# Side-chain substitutions in a minibinder against a colicin E3/pyocin S6 family cytotoxin

The target was a colicin E3/pyocin S6 family cytotoxin from Actinomycetes, possibly a single domain of the protein.

Target sequence: MSPAHPARTPRPSPSYLDECQKLPWNGESRWVDPTGKFVLTYDARHGGEIEAFHRKTGRHHAVLDILTGEPTKPAVKGRSINV

Starting binder sequence: MSAEDAAILAHAIRLAARVEQVLANQGRGGVPIDNPDKLRTIRRGVASTRDLAVEAGDRDTRRVPSLRGEYRDAIRRLDRLIAILDRLIRERSQ

Predicted structure:
């Protein structure tokens, strides 16, 4: 198959996701942040990132640092998930 | 204590522990955080959380003075980490 993707990073432990509630989900793993306002996904590309989406609408909110949860990139127009 | 303030204090404690663990593992084959841009991102998250904890502590200790110690300890932990991160950033930067 394809060679390993050099940018893919396994989800590190520890991470900000340790503070989050993992959802029962059949696809890619999802979490809810501690405030309950965002659904988070882990993206192994780009050295490992968290994508945050508004829980009510599914619209992209921000990219978060995997260790700290600090916002590192703003919302991307048109990016969304099904919630 | 509001749910938001409780979440801030819990996050501050857990973040401090996570950053401490990652820094302790430097040079032991863990994920490298010796890149100055990554260190700056971590420092920003620690500093932002520290500021939130100060604000939450100001609110909560007015209502519940017994929480003062918990906030102080968490903030002190984060301040120590900022100092370490600042040193590492200087060492990795020109």

All structures and binding outcomes reported here were computed predictions, and none was measured.

Trial 1. R14I/R44F in the binder was expected to lower affinity relative to the starting design, which served as the current lead. Binder Arg14, in helix 1, had rested against target Glu19. Binder Arg44, in helix 2, had formed a salt bridge with target Glu70 and a hydrogen bond to the backbone of target Pro71. The variant could not be placed reliably on the target. Removing positive charge beside these acidic residues was a plausible cause, but the effects of the two mutations could not be separated.

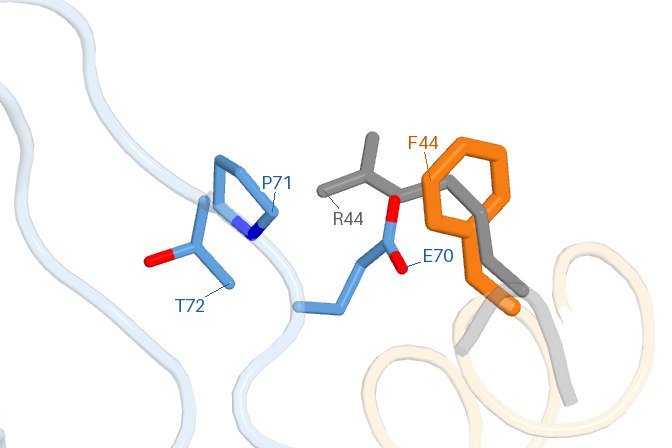
R44F is shown near target Glu70, Pro71 and Thr72, with the old side chain in gray, the new one in orange and target residues in blue. Only one of the repeated predictions is pictured each time, with dashes for its possible hydrogen bonds; the description keeps to bonds found in a majority of the models.

Trial 2. With R18F/K38W in place, the target was predicted to be engaged far more weakly than by the current lead. Arg18, in binder helix 1, had lain against target Pro14, Ser15 and Leu67, paired with Glu19 and donated a hydrogen bond to the Leu67 backbone. Lys38, in binder helix 2, had formed a salt bridge with target Asp65. Neither aromatic replacement could supply a positive charge, which may explain why no dependable complex emerged.

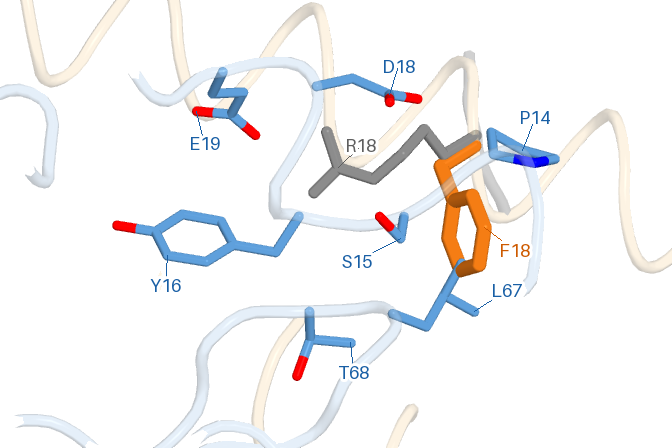
R18F is overlaid on the earlier design's pose, near target Pro14, Ser15, Glu19 and Leu67.

Trial 3. For the R18S/R44K variant, binding was expected to decrease sharply, and its position on the target was uncertain. Serine was probably too short to span the target residues that binder Arg18 had reached. Lysine preserved the charge at binder position 44, but lacked the broad guanidinium group with which arginine can engage a carboxylate and a backbone carbonyl together. Either change could have contributed.

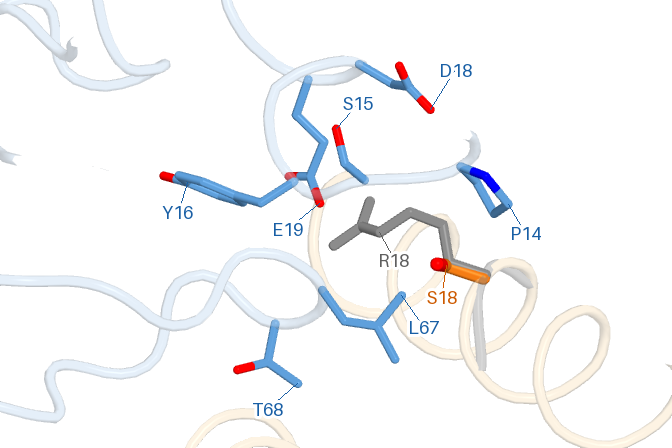
R18S is overlaid on the earlier design's pose, near target Pro14, Ser15, Glu19 and Leu67.

Trial 4. R18Y/V19F was expected to reduce affinity greatly. Tyrosine could not reproduce the salt bridge from binder Arg18 to target Glu19, while phenylalanine added bulk where binder Val19 had only grazed target Leu67. The modelled complex was too uncertain to show new contacts. Loss of Arg18 was the feature shared with the two preceding trials, although each included a second mutation.

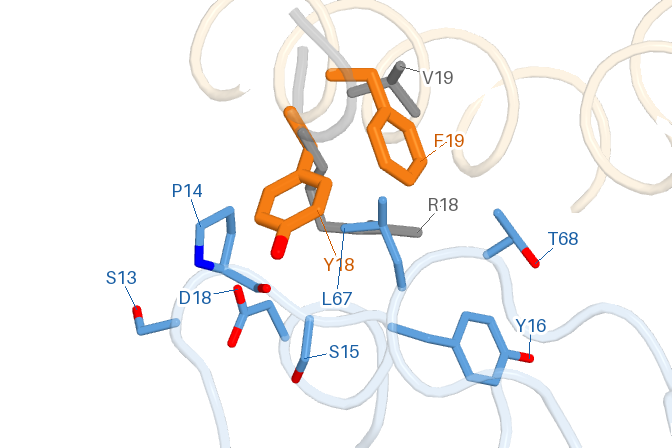
R18Y/V19F is overlaid on the earlier design's pose, near target Pro14, Ser15, Tyr16 and Leu67.

Trial 5. With R14M/L15F in helix 1, predicted engagement of the target was far poorer than with the current lead. Binder Arg14 had contacted target Glu19, and binder Leu15 had sat against target Thr68. No reliable binding arrangement was obtained. A rigid phenyl ring may have fitted poorly in the space that leucine occupied, but neither mutation was tested alone.

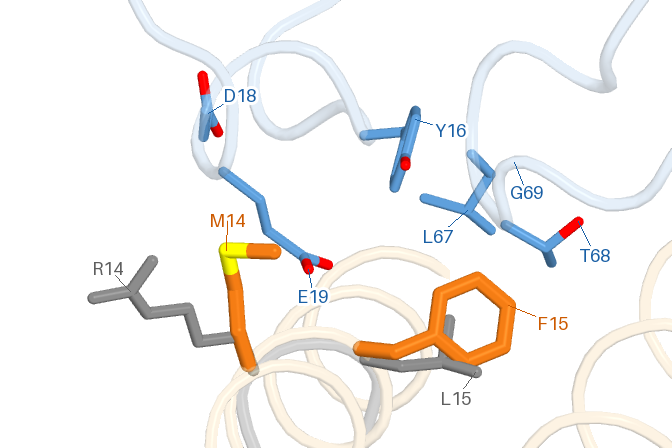
R14M/L15F is overlaid on the earlier design's pose, near target Tyr16, Glu19, Leu67 and Thr68.

Trial 6. For the V22R/S48N variant, binding was expected to stay about level with the current lead. Arg22 in binder helix 1 maintained the contact that valine had made with target Leu67, presumably through the nonpolar stem of its side chain. In binder helix 2, Asn48 formed a hydrogen bond to target Glu70, which Ser48 had only brushed. The added bond brought no net predicted gain, and the pair was not retained.

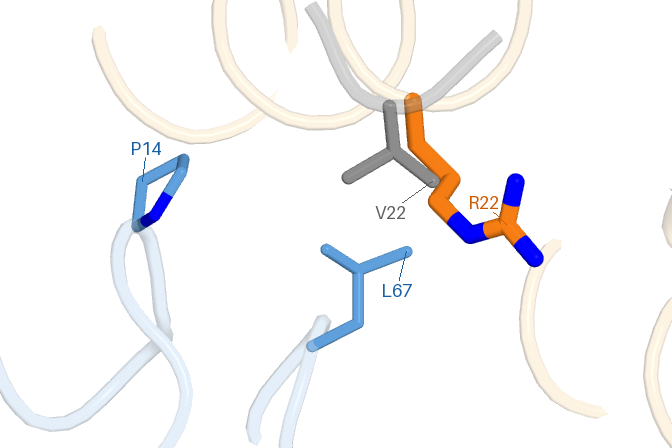
V22R is shown beside target Pro14 and Leu67.

Trial 7. S48A in the binder was expected to lower affinity severely, and the variant had no well-defined placement. The marginal contact between binder Ser48 and target Glu70 did not explain so large an effect. Because asparagine had been tolerated in trial 6, a polar group at this position may have suited the nearby carboxylate better than a methyl group did.

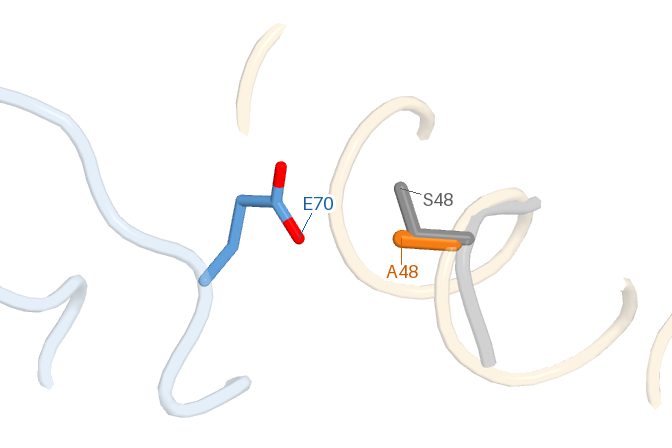
S48A is overlaid on the earlier design's pose, near target Glu70.

Trial 8. With A7I/R14N in place, the target was predicted to be engaged better than by the current lead. Ala7, in binder helix 1, had made no consistent contact, whereas the larger Ile7 reached target Pro34. Binder Asn14 still lay against target Glu19, as arginine had, although the hydrogen bond from binder Arg44 to the target Pro71 backbone disappeared. The new nonpolar contact with the proline ring was a reasonable source of the gain, but neither mutation was isolated. Both were carried forward, and this variant became the current lead.

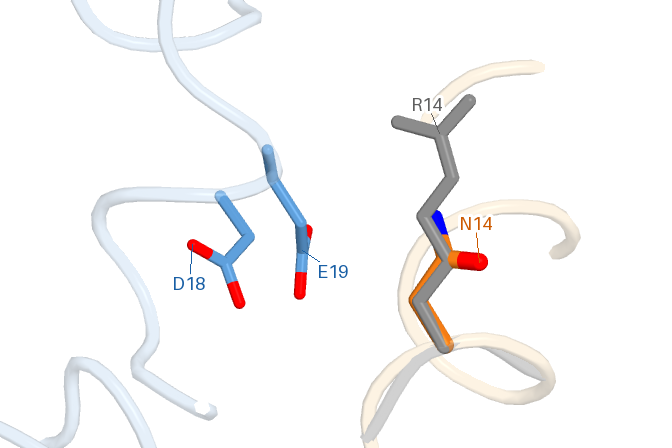
R14N is shown beside target Asp18 and Glu19.

Trial 9. For the N14F/R72E variant, binding was expected to remain essentially unchanged. Binder Phe14 met target Glu19 just as asparagine had, and position 72, in binder helix 3, made no persistent target contact with either charge. Position 14 had thus accommodated charged, polar and aromatic side chains, suggesting that the predicted losses in trials 1 and 5 owed more to the accompanying mutations. The current lead was kept.

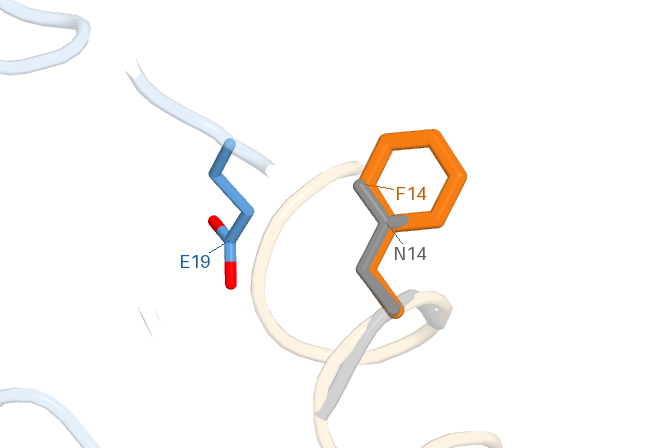
N14F is shown beside target Glu19.

Trial 10. T41Y/G45Y in binder helix 2 was expected to cause a large drop in affinity. Binder Thr41 had rested against target Asp65, and binder Gly45 had lightly contacted target Thr68 and Glu70. The variant yielded no trustworthy complex. Two large rings probably could not fit where the helix ran close to this target loop, although their individual effects were unresolved.

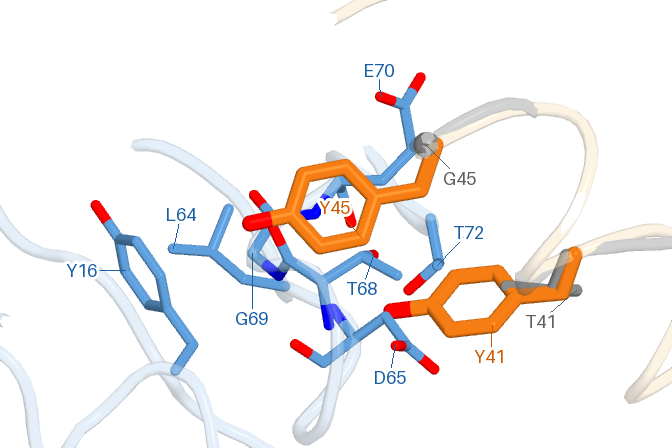
T41Y/G45Y is overlaid on the earlier design's pose, near target Asp65, Thr68, Gly69 and Glu70.

Trial 11. With V22T in place, the target was predicted to be engaged much less well, and the binder's placement became uncertain. In the current lead, binder Val22 lay against target Pro14 and Leu67. Threonine has nearly the same shape but exchanges a methyl group for a hydroxyl, which would be poorly satisfied between these nonpolar residues. The arginine tolerated in trial 6 could, by contrast, have offered a hydrocarbon stem while holding its charge farther away.

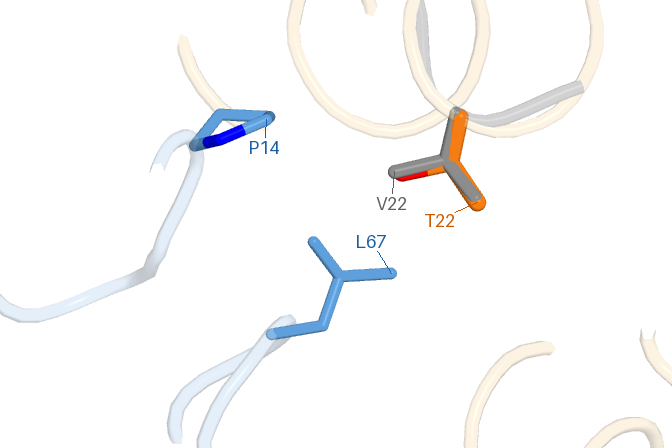
V22T is overlaid on the earlier design's pose, near target Pro14 and Leu67.

Trial 12. For the K38R variant, binding was expected to increase relative to the current lead. Binder Lys38 had paired with target Asp65 in the starting design but no longer made a stable contact in the current lead. Arg38 restored the salt bridge, probably helped by its longer reach and a guanidinium group well matched to a carboxylate. Binder Ile7 also gained a contact with target Thr35. K38R was added to A7I/R14N to give the new current lead.

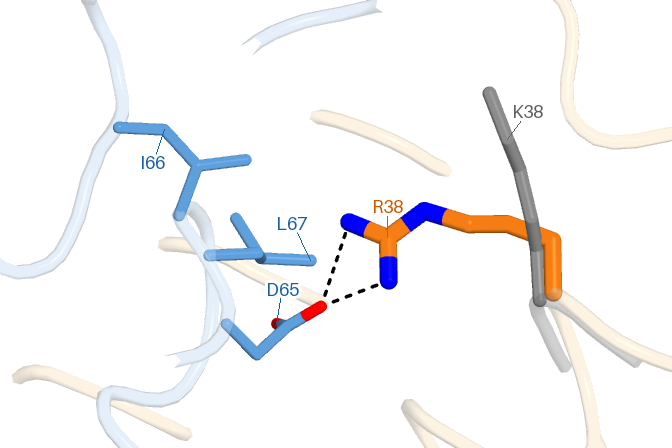
K38R is shown beside target Asp65, Ile66 and Leu67.

Trial 13. R44L in the binder was expected to weaken affinity substantially. By this stage, binder Arg44 only skimmed target Glu70, Pro71 and Thr72. Leu44 made no lasting target contact, the binder shifted position, and its Ile7 lost contact with target Thr35. The effect was larger than those light contacts suggested. Arginine may have helped orient helix 2 through its reach and its attraction to Glu70, an interpretation also compatible with the phenylalanine and lysine variants in trials 1 and 3.

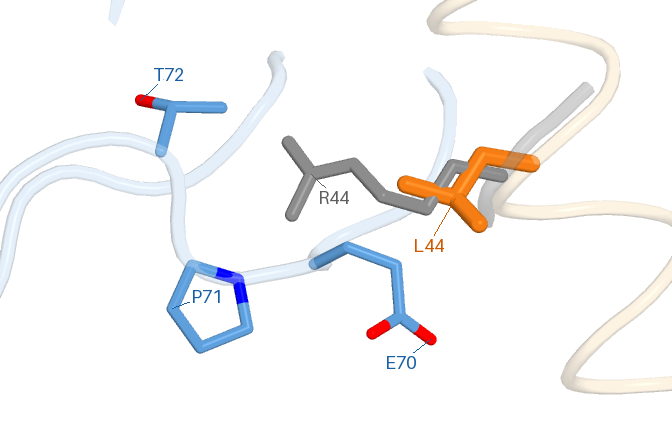
R44L is shown near target Glu70, Pro71 and Thr72.

Trial 14. With G45E in place, predicted engagement of the target fell far below that of the current lead, and no convincing complex was found. Binder Gly45 had sat just within reach of target Thr68 and Glu70. Glutamate would have added both bulk and a negative charge next to that acidic residue. Taken with the tyrosine variant in trial 10, the result suggested that this position had little room for a large side chain.

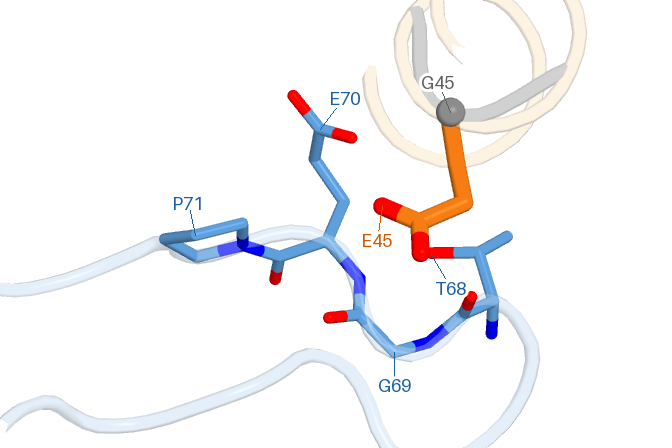
G45E is overlaid on the earlier design's pose, near target Thr68, Gly69, Glu70 and Pro71.

Trial 15. For the R18Y variant, binding was expected to decrease steeply, and the binder could not be positioned with confidence. In the current lead, binder Arg18 lay against target Pro14, Ser15 and Leu67, hydrogen-bonded to the backbones of Ser15 and Leu67, and formed a salt bridge with Glu19. This single mutation showed that replacing Arg18 was sufficient for a large predicted loss. Like phenylalanine and serine, tyrosine presumably lacked the necessary combination of charge, flexible reach and hydrogen-bond donors.

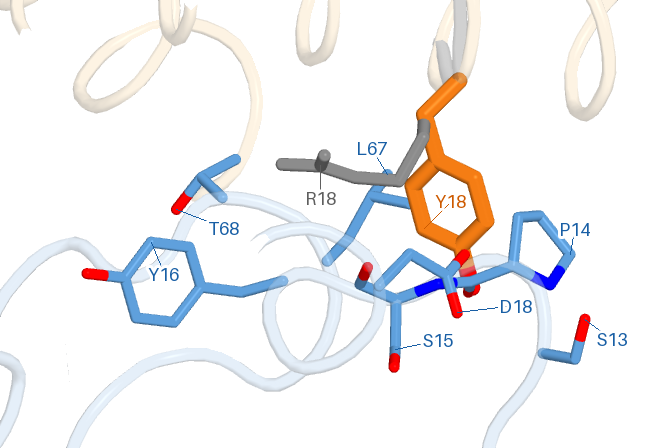
R18Y is overlaid on the earlier design's pose, near target Pro14, Ser15, Tyr16 and Leu67.

Trial 16. G29N/T49I was expected to leave affinity for the target about the same. Position 29, in a binder loop, stayed clear of the target as either glycine or asparagine. In binder helix 2, Ile49 reached target Glu70, which Thr49 had not consistently done, while binder Arg18 lost its hydrogen bond to the target Ser15 backbone. These changes may have offset each other, and the mutations were not retained.

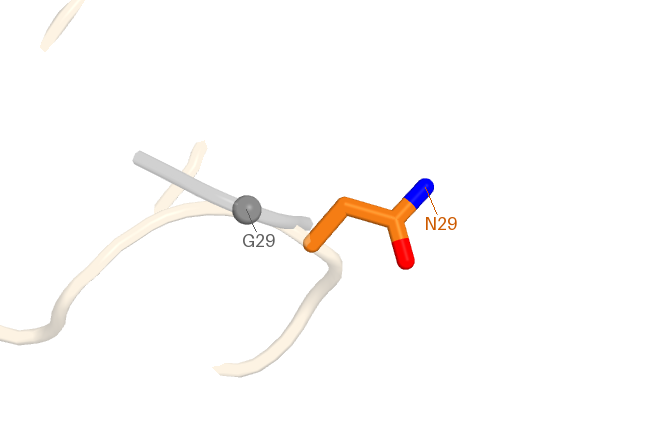
G29N is shown with the old binder overlaid on the new pose and no target residue close enough to be drawn.

The best design overall was the variant from trial 12, which carried A7I/R14N/K38R. It was predicted to bind far better than the starting design, and its interface was modelled with confidence.

Final binder sequence: MSAEDAIILAHAINLAARVEQVLANQGRGGVPIDNPDRLRTIRRGVASTRDLAVEAGDRDTRRVPSLRGEYRDAIRRLDRLIAILDRLIRERSQ

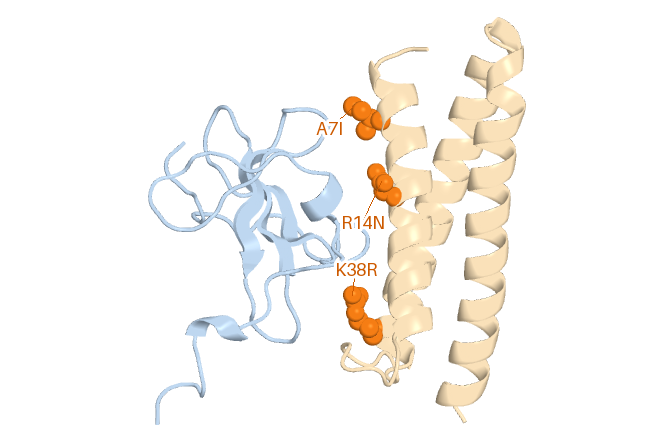
The whole final complex is shown with the target in pale blue, the binder in pale orange and the side chains that differ from the start as orange spheres.

Against this target, the predictions favored a binder that paired arginines with acidic residues and covered the neighboring nonpolar ones. Helix 1 carried most of the interface, centered on Arg18, which linked target Glu19 with the backbones of Ser15 and Leu67. Binder Ile7 supplied a nonpolar side chain for target Pro34 and Thr35, and binder Val22 and Ile42 did the same for target Leu67. Binder Leu15 covered target Thr68, while His11 lay against target Tyr16 and hydrogen-bonded to Glu19, and Gln21 met target Pro14; His11, Gln21 and Ile42 were never varied. In helix 2, the predictions preferred arginine at position 38 for target Asp65 and, near target Glu70, arginine at 44, glycine at 45 and a polar residue at 48. Binder position 14 appeared permissive, as did positions 29 and 72 away from the interface. The changes to avoid, according to the predictions, were replacing Arg18 or Arg44, placing threonine at 22 or alanine at 48, and adding bulk or negative charge at 45.